A binder for this site faced a mixed chemical problem: it had to cover aromatic rings and prolines presented on loops, satisfy exposed backbone polar groups, and accommodate nearby charges of both signs. The target was a thioredoxin-like fold domain-containing protein from Alphaproteobacteria, and the binder was a 63-residue minibinder.

Target sequence: MLKRISMAALLVAGLTGSALADPRLIMVEQPGCAYCAAWNDEIAPAYPNTAEGKFAPLMRADLRAGPPEGIEYARRVNFTPTFILVENNTEIARIEGYPGEDFFWPIFAKLLTDKSAFEPASN

Starting binder sequence: QKAYMTIKDAAKLMRLLRRKGIRFEAEPVVDEKDGQEAVRITLPPDEDKEGFAELYDAVLRSD

Modelled complex:
């Protein structure tokens, strides 16, 4: 009896291993980019502690080095900073530029809600 | 209050901002190290920030 329940629970647990889209936010940056530095000063410290940042963890990429291994951009990146939202290692949206601290969060949250499975806080 | 964007996006955004009556200053900028051309848009502190964010989002979606 207990072993049958345990085996069923194990099978359910194995099946609940989700095939998640593995969302990531890729910040494409380069040395000397003033607005990359602004984002790094204003947004980056809080980012991993936000619902957005936990849903789509930050990954950094260098403009000249091209996409990180396994990542597919929808088109060439010619502007820094550029923020690329990927799902299953494939670009699904991007923000070219930095709209400023006051605007980044509402714009990014809406982008996540519209393009991915992200669910903003109820209210 | 300062938004940094491509020239193409700035042109779209400025058109929308003017239509909505949202005040802004726009400054063309060229990065001295890599020659990157951009526009910096600055809002007065008392301007409609929510309206700005909505129009910026609309520009992002137009492509």
């Amino acid at each position: 009896m207990l072993k049958r329940i345990s085996m069923a629970a194990l099978l359910v647990a194995g099946l609940t291993g989700s095939a998640l889209a593995d969302p990531r936010l890729i910040m494409v940056e380069q040395p000397g980019c003033a607005y990359c530095a602004a984002w790094n000063d204003e947004i980056a410290p809080a980012y991993p502690n936000t619902a957005e940042g936990k849903f789509a963890p930050l990954m950094r990429a260098d403009l000249r080095a091209g996409p990180p291994e396994g990542i597919e951009y929808a088109r060439r990146v010619n502007f820094t900073p550029t923020f690329i939202l990927v799902e299953n290692n494939t670009e699904i949206a991007r923000i070219e530029g930095y709209p400023g601290e006051d605007f980044f969060w509402p714009i990014f949250a809406k982008l996540l809600t519209d393009k991915s499975a992200f669910e903003p806080a109820s209210n | 209050q300062k938004a940094y964007m491509t020239i193409k996006d700035a042109a779209k955004l400025m058109r929308l901002l003017r239509r909505k009556g949202i005040r802004f200053e726009a400054e063309p900028v060229v990065d001295e190290k890599d020659g990157q051309e951009a526009v910096r848009i600055t809002l007065p502190p008392d301007e409609d920030k929510e309206g700005f964010a909505e129009l910026y989002d609309a520009v992002l979606r137009s492509d």

All structures and outcomes were computed, with each verdict resting on a prediction model's rating of the interface and none on an experiment. Each mutant was built on and compared with the current lead, initially the starting design. All substitutions were in the binder.

Y4→R gave a far poorer predicted binder. On the binder's first strand, Y4 had nestled among target Y35, F79 and P81 and shared a backbone hydrogen bond with target Y98. The mutant could not be placed reliably, suggesting that a flexible, charged side chain was ill suited to this cluster of rings.

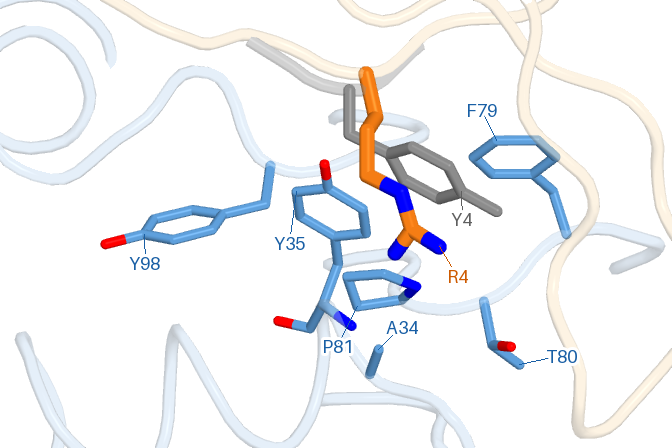
Y4→R beside target Y35, F79, P81 and Y98, with the old side chain gray, the new one orange and target residues blue. Only one of the repeated predictions is pictured each time, with dashes for its possible hydrogen bonds; the discussion ignores those that don't recur across predictions.

D34→T + D63→Q was computed to be favorable and became the current lead. Binder loop residue D34 had hydrogen-bonded to target Q30, whereas threonine lay against target Q30, G32 and C33, and binder D31 gained a hydrogen bond to the backbone of target A34. At the previously unengaged C-terminus, glutamine grazed target R75 and E96. The closer loop fit was a plausible cause, but neither substitution was tested alone.

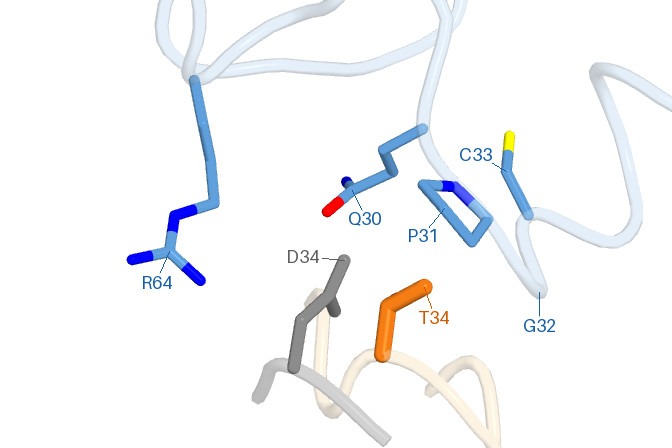
D34→T with target Q30, P31, G32 and C33.

The Y56→V mutant was predicted to bind more weakly. From the binder's second helix, tyrosine had spanned target P99 and I107, but the shorter valine reached only I107. A salt bridge between binder K49 and target D102 also disappeared, and a new contact between binder Q63 and target R75 apparently did not compensate.

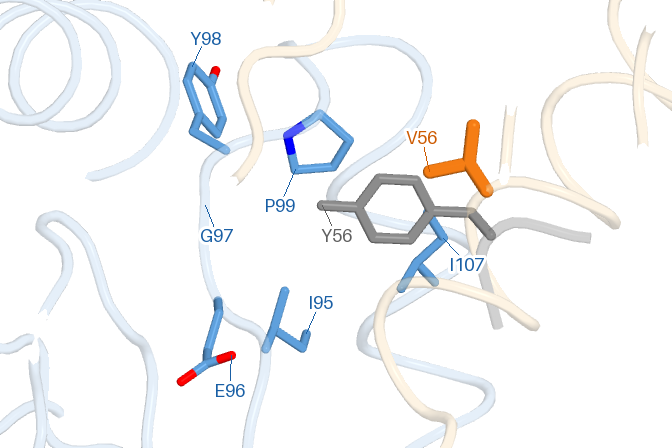
Y56→V with target I95, P99 and I107.

D31→L was far inferior by the score. The aspartate, on the binder's second strand, had hydrogen-bonded to the backbone of target A34, and the mutant had no dependable binding mode. A leucine side chain cannot accept a hydrogen bond, so the substitution probably removed a polar anchor.

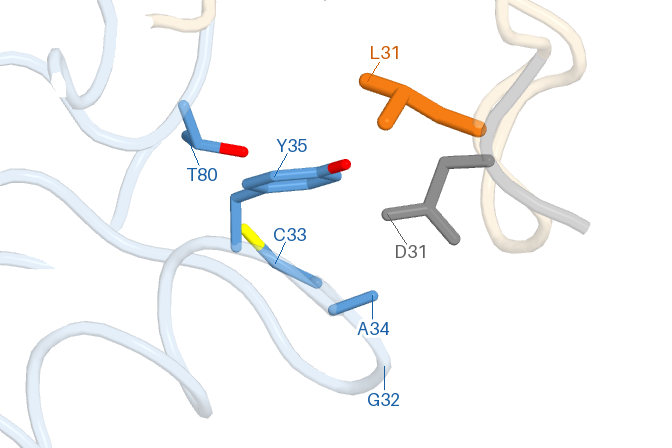
D31→L with target C33, A34 and Y35.

T6→V + K33→N was computed to be strongly unfavorable. These binder loop residues had rested against target F79 and G32, respectively, and the mutant's position on the target was uncertain. Valine keeps the shape of threonine without its hydroxyl, while asparagine is shorter than lysine and uncharged. Either difference could have mattered.

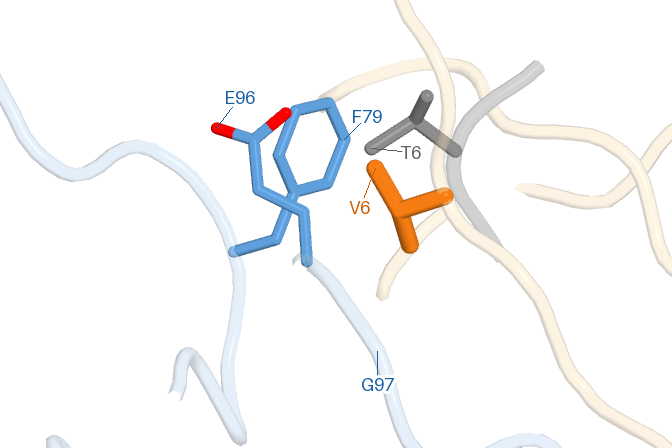
T6→V with target F79, E96 and G97.

With Y4→L, predicted binding was much weaker. In the current lead, the tyrosine touched target Y35 and paired through its backbone with target Y98, but leucine yielded no trustworthy complex. Hydrophobicity alone therefore seemed insufficient, perhaps because leucine lacks the reach and flat face of the ring.

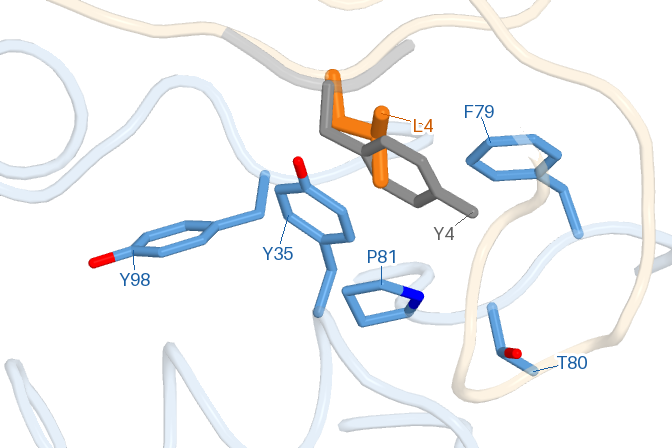
Y4→L with target Y35, F79, P81 and Y98.

D9→Y + Q36→N produced a much poorer predicted binder. On the binder's first helix, D9 had sat near the like-charged target E96, while Q36, on the third strand, had lain against target F79 and hydrogen-bonded to the backbone of target T80. No reliable arrangement emerged for the mutant. Any relief of repulsion may have been outweighed by the bulk of tyrosine or the shorter reach of asparagine.

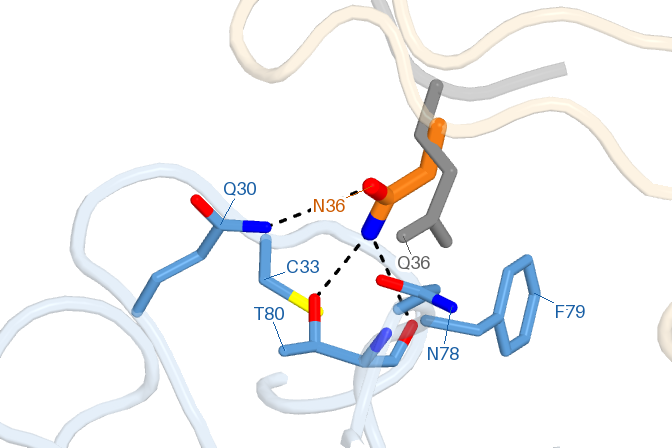
Q36→N with target Q30, F79 and T80.

T34→S was inferior by the score. Serine kept the contact with target Q30 but lost those with G32 and C33, suggesting that the threonine methyl group helped fill the space against this loop. Elsewhere, binder Q36 gained a hydrogen bond to target Q30, binder R61 approached the like-charged target K115, and binder D57 drew away from target K110 and D114.

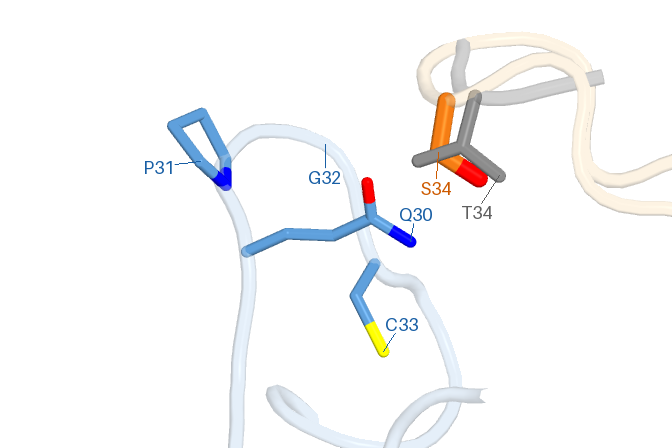
T34→S with target Q30, G32 and C33.

Y4→W + T6→Y was predicted to bind far more weakly. Binder Y4 had engaged target Y35 and Y98, and binder T6 had met target F79, but the mutant could not be positioned with confidence. Two enlarged side chains may have crowded this aromatic patch, although their separate effects were unresolved.

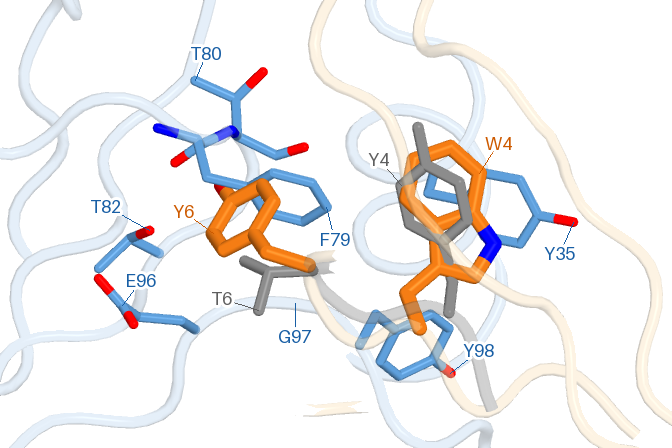
Y4→W + T6→Y with target Y35, F79, E96 and Y98.

Y4→R, this time in the background carrying T34 and Q63, was again computed to be strongly unfavorable. The tyrosine's contacts with target Y35 and Y98 gave way to an ill-defined complex. The added contacts around the binder loop evidently could not offset arginine at this position.

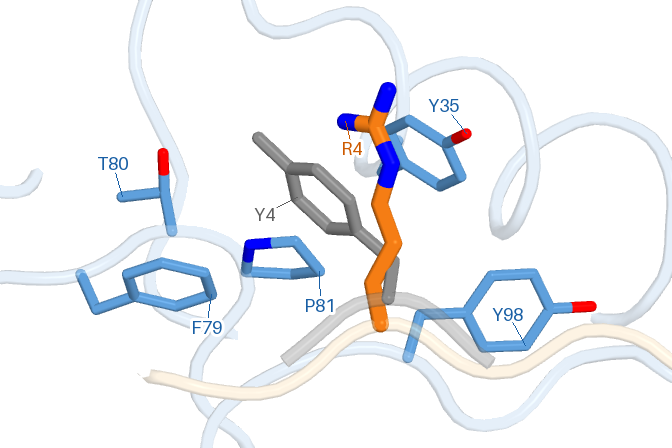
Y4→R with target Y35, F79, T80 and Y98.

The D31→F mutant was a far poorer predicted binder. Like leucine, phenylalanine offered no side-chain partner for the backbone of target A34, and it too left the binding mode unsettled. The matching results for aliphatic and aromatic replacements pointed to a need for the small, polar aspartate.

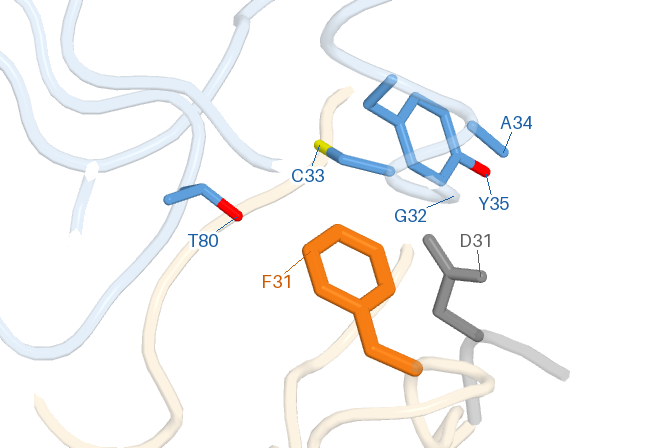
D31→F with target G32, A34 and Y35.

E37→Y proved far inferior by the score. The glutamate, on the binder's third strand, had only brushed target F79, yet no credible complex was obtained with tyrosine. The contacts did not explain so large an effect.

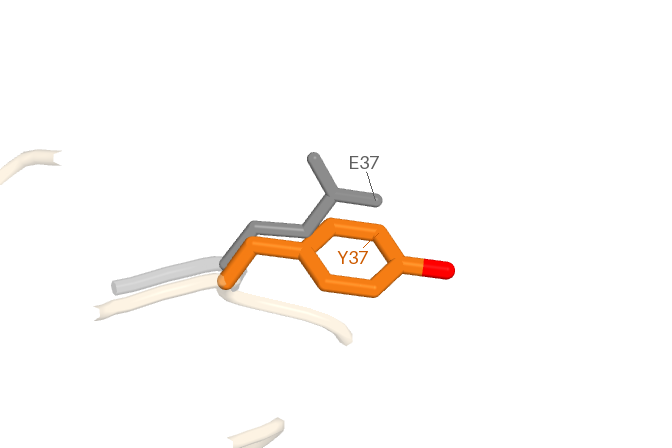
E37→Y, with no target residue near enough to be drawn.

Q1→G was predicted to bind more tightly and was carried forward. The binder's N-terminal glutamine had hydrogen-bonded to target D102 and pressed against both D102 and F103, whereas glycine only skimmed them. Reduced contact did not account for the gain, though removing the side chain may have eased the fit of the first strand.

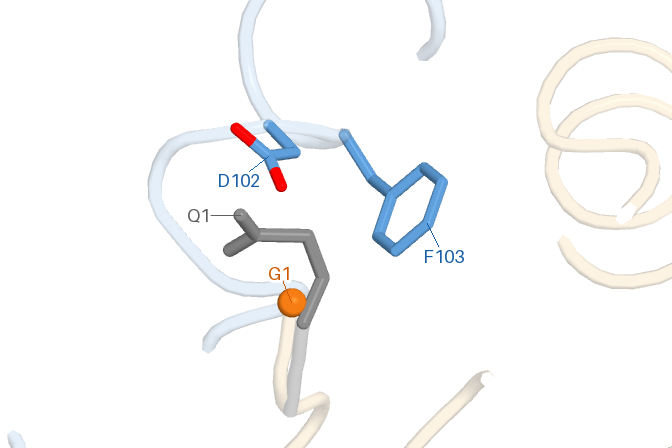
Q1→G with target D102 and F103.

A3→S + Y4→L was computed to be highly unfavorable. Binder A3 had sat against target P99, and binder Y4 against target Y35, F79 and P81, with its backbone bonded to target Y98. The mutant lacked a well-defined placement. Because Y4→L alone had already caused a large drop in an earlier lead, little could be inferred about the serine.

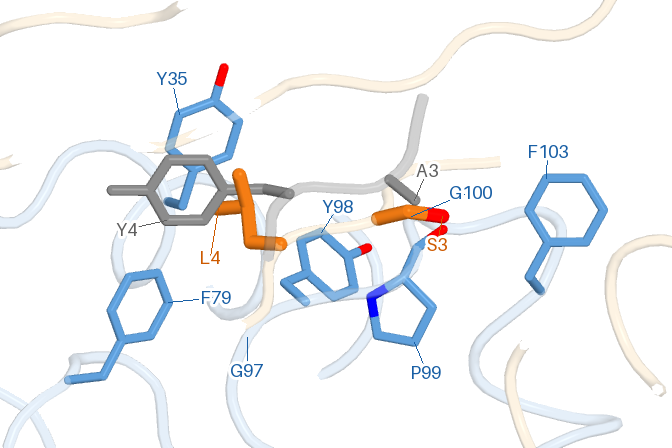
A3→S + Y4→L with target Y35, F79, Y98 and P99.

For Y4→F + T6→W, predicted binding was much weaker. The contacts of binder Y4 with the target's ring cluster, and of binder T6 with target F79, could not be reliably recovered. Phenylalanine preserves the ring, so the missing hydroxyl, the bulky tryptophan or both may have been responsible.

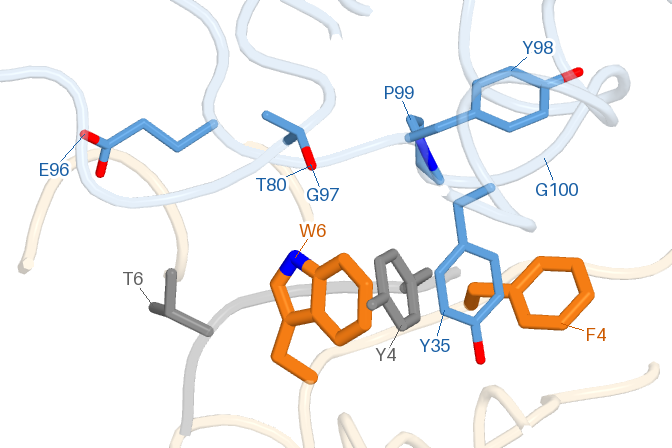
Y4→F + T6→W with target Y35, E96, G97 and Y98.

K49→P + A53→I was superior by the score and became the current lead. In the binder's second helix, proline retained the contact that lysine had made with target F103. Alanine had scarcely reached target I107, but isoleucine fitted against F103, P106 and I107, and binder L43 also came to rest on target F103. Fuller burial of this nonpolar patch was a likely explanation, although the substitutions were not separated.

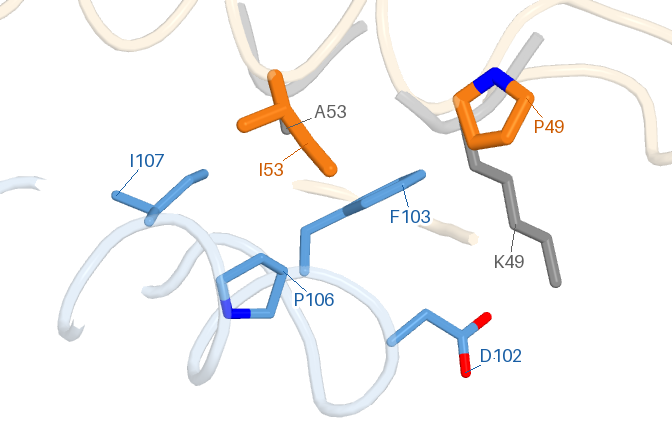
K49→P + A53→I with target F103, P106 and I107.

D57→L + Q63→D was computed to be roughly neutral and was not retained. On the binder's second helix, leucine kept the contact with target K110 and removed a like-charge pairing with target D114, while the terminal aspartate gave up a marginal contact with target R75. Binder Y56 gained contact with target I95, binder T34 lost target C33, and binder R61 moved away from the like-charged target K110. These small shifts may have canceled out.

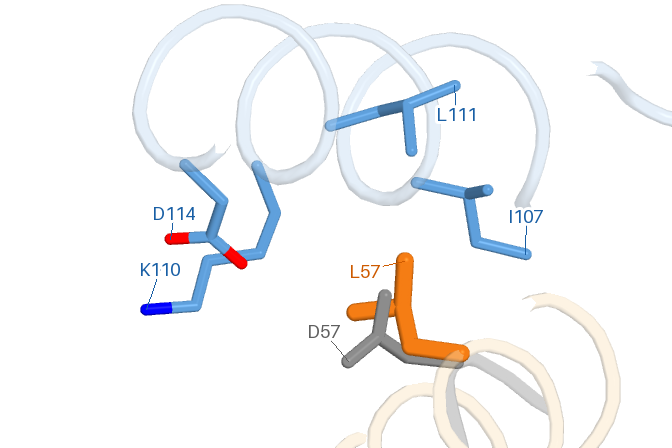
D57→L with target I107, K110 and D114.

Y56→R made a far poorer predicted binder. Tyrosine had covered target P99 and I107, and arginine left the complex poorly determined. Together with the milder loss for valine, this suggested that the surface called for a side chain that was both large and mostly nonpolar.

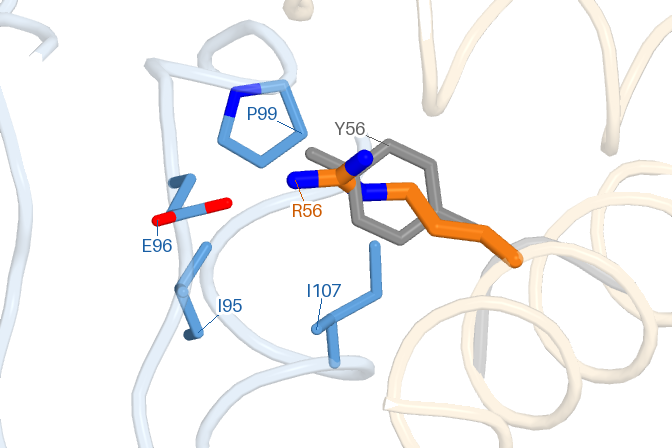
Y56→R with target I95, E96, P99 and I107.

E37→G + D57→K was predicted to bind much more weakly. Binder E37 had lightly touched target F79, and binder D57 had lain against target K110 near D114, but the mutant had no convincing placement. Glycine may have destabilized the third strand, or lysine may have been repelled by target K110. The paired change could not distinguish these possibilities.

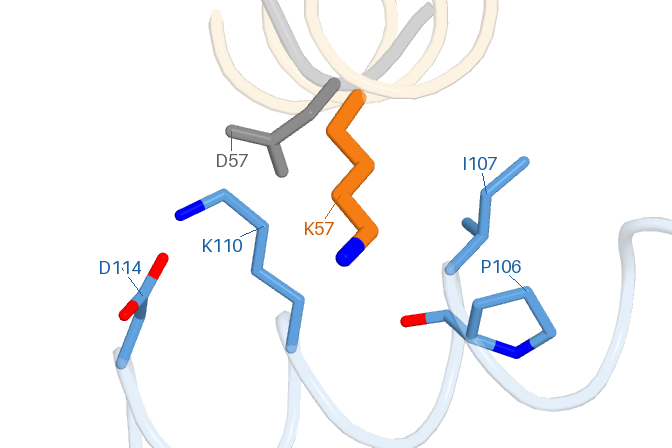
D57→K with target P106, K110 and D114.

The best design overall carried Q1→G + D34→T + K49→P + A53→I + D63→Q. It was a far better predicted binder than the starting design, and its interface was modelled with confidence.

Final binder sequence: GKAYMTIKDAAKLMRLLRRKGIRFEAEPVVDEKTGQEAVRITLPPDEDPEGFIELYDAVLRSQ

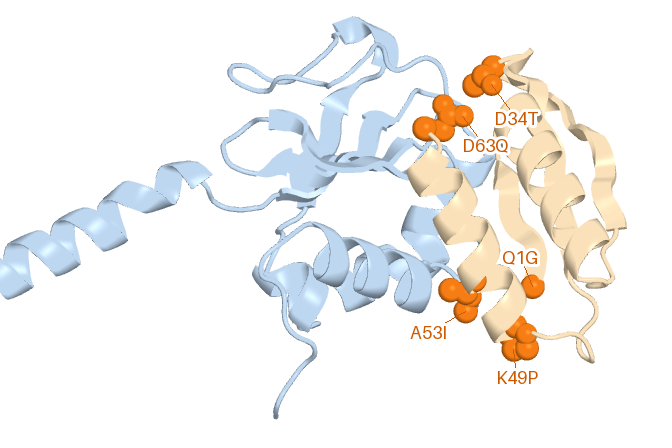
The whole final complex, with the target pale blue, the binder pale orange and side chains that differ from the start as orange spheres.

Taken together, the predictions favored a binder that engaged three neighboring surfaces. At the center, binder Y4 lay among target Y35, F79 and P81 and paired with the backbone of target Y98, supported by binder T6, Q36 and A38 around target F79. Along target Q30 to A34, they favored small polar side chains: a hydrogen-bonding aspartate at binder position 31 and threonine over serine at 34. Across target P99, F103, P106 and I107, they favored a broad nonpolar helix face, with tyrosine at binder position 56 alongside F52 and the jointly introduced P49 and I53. Glycine was preferred to glutamine at the binder's N-terminus.

The predictions argued against arginine or leucine at binder position 4, large hydrophobic residues at 31, a short or charged side chain at 56, and tyrosine at 37. Substitutions at binder positions 6 and 36 appeared only in unfavorable pairs, so keeping threonine and glutamine there was the cautious choice.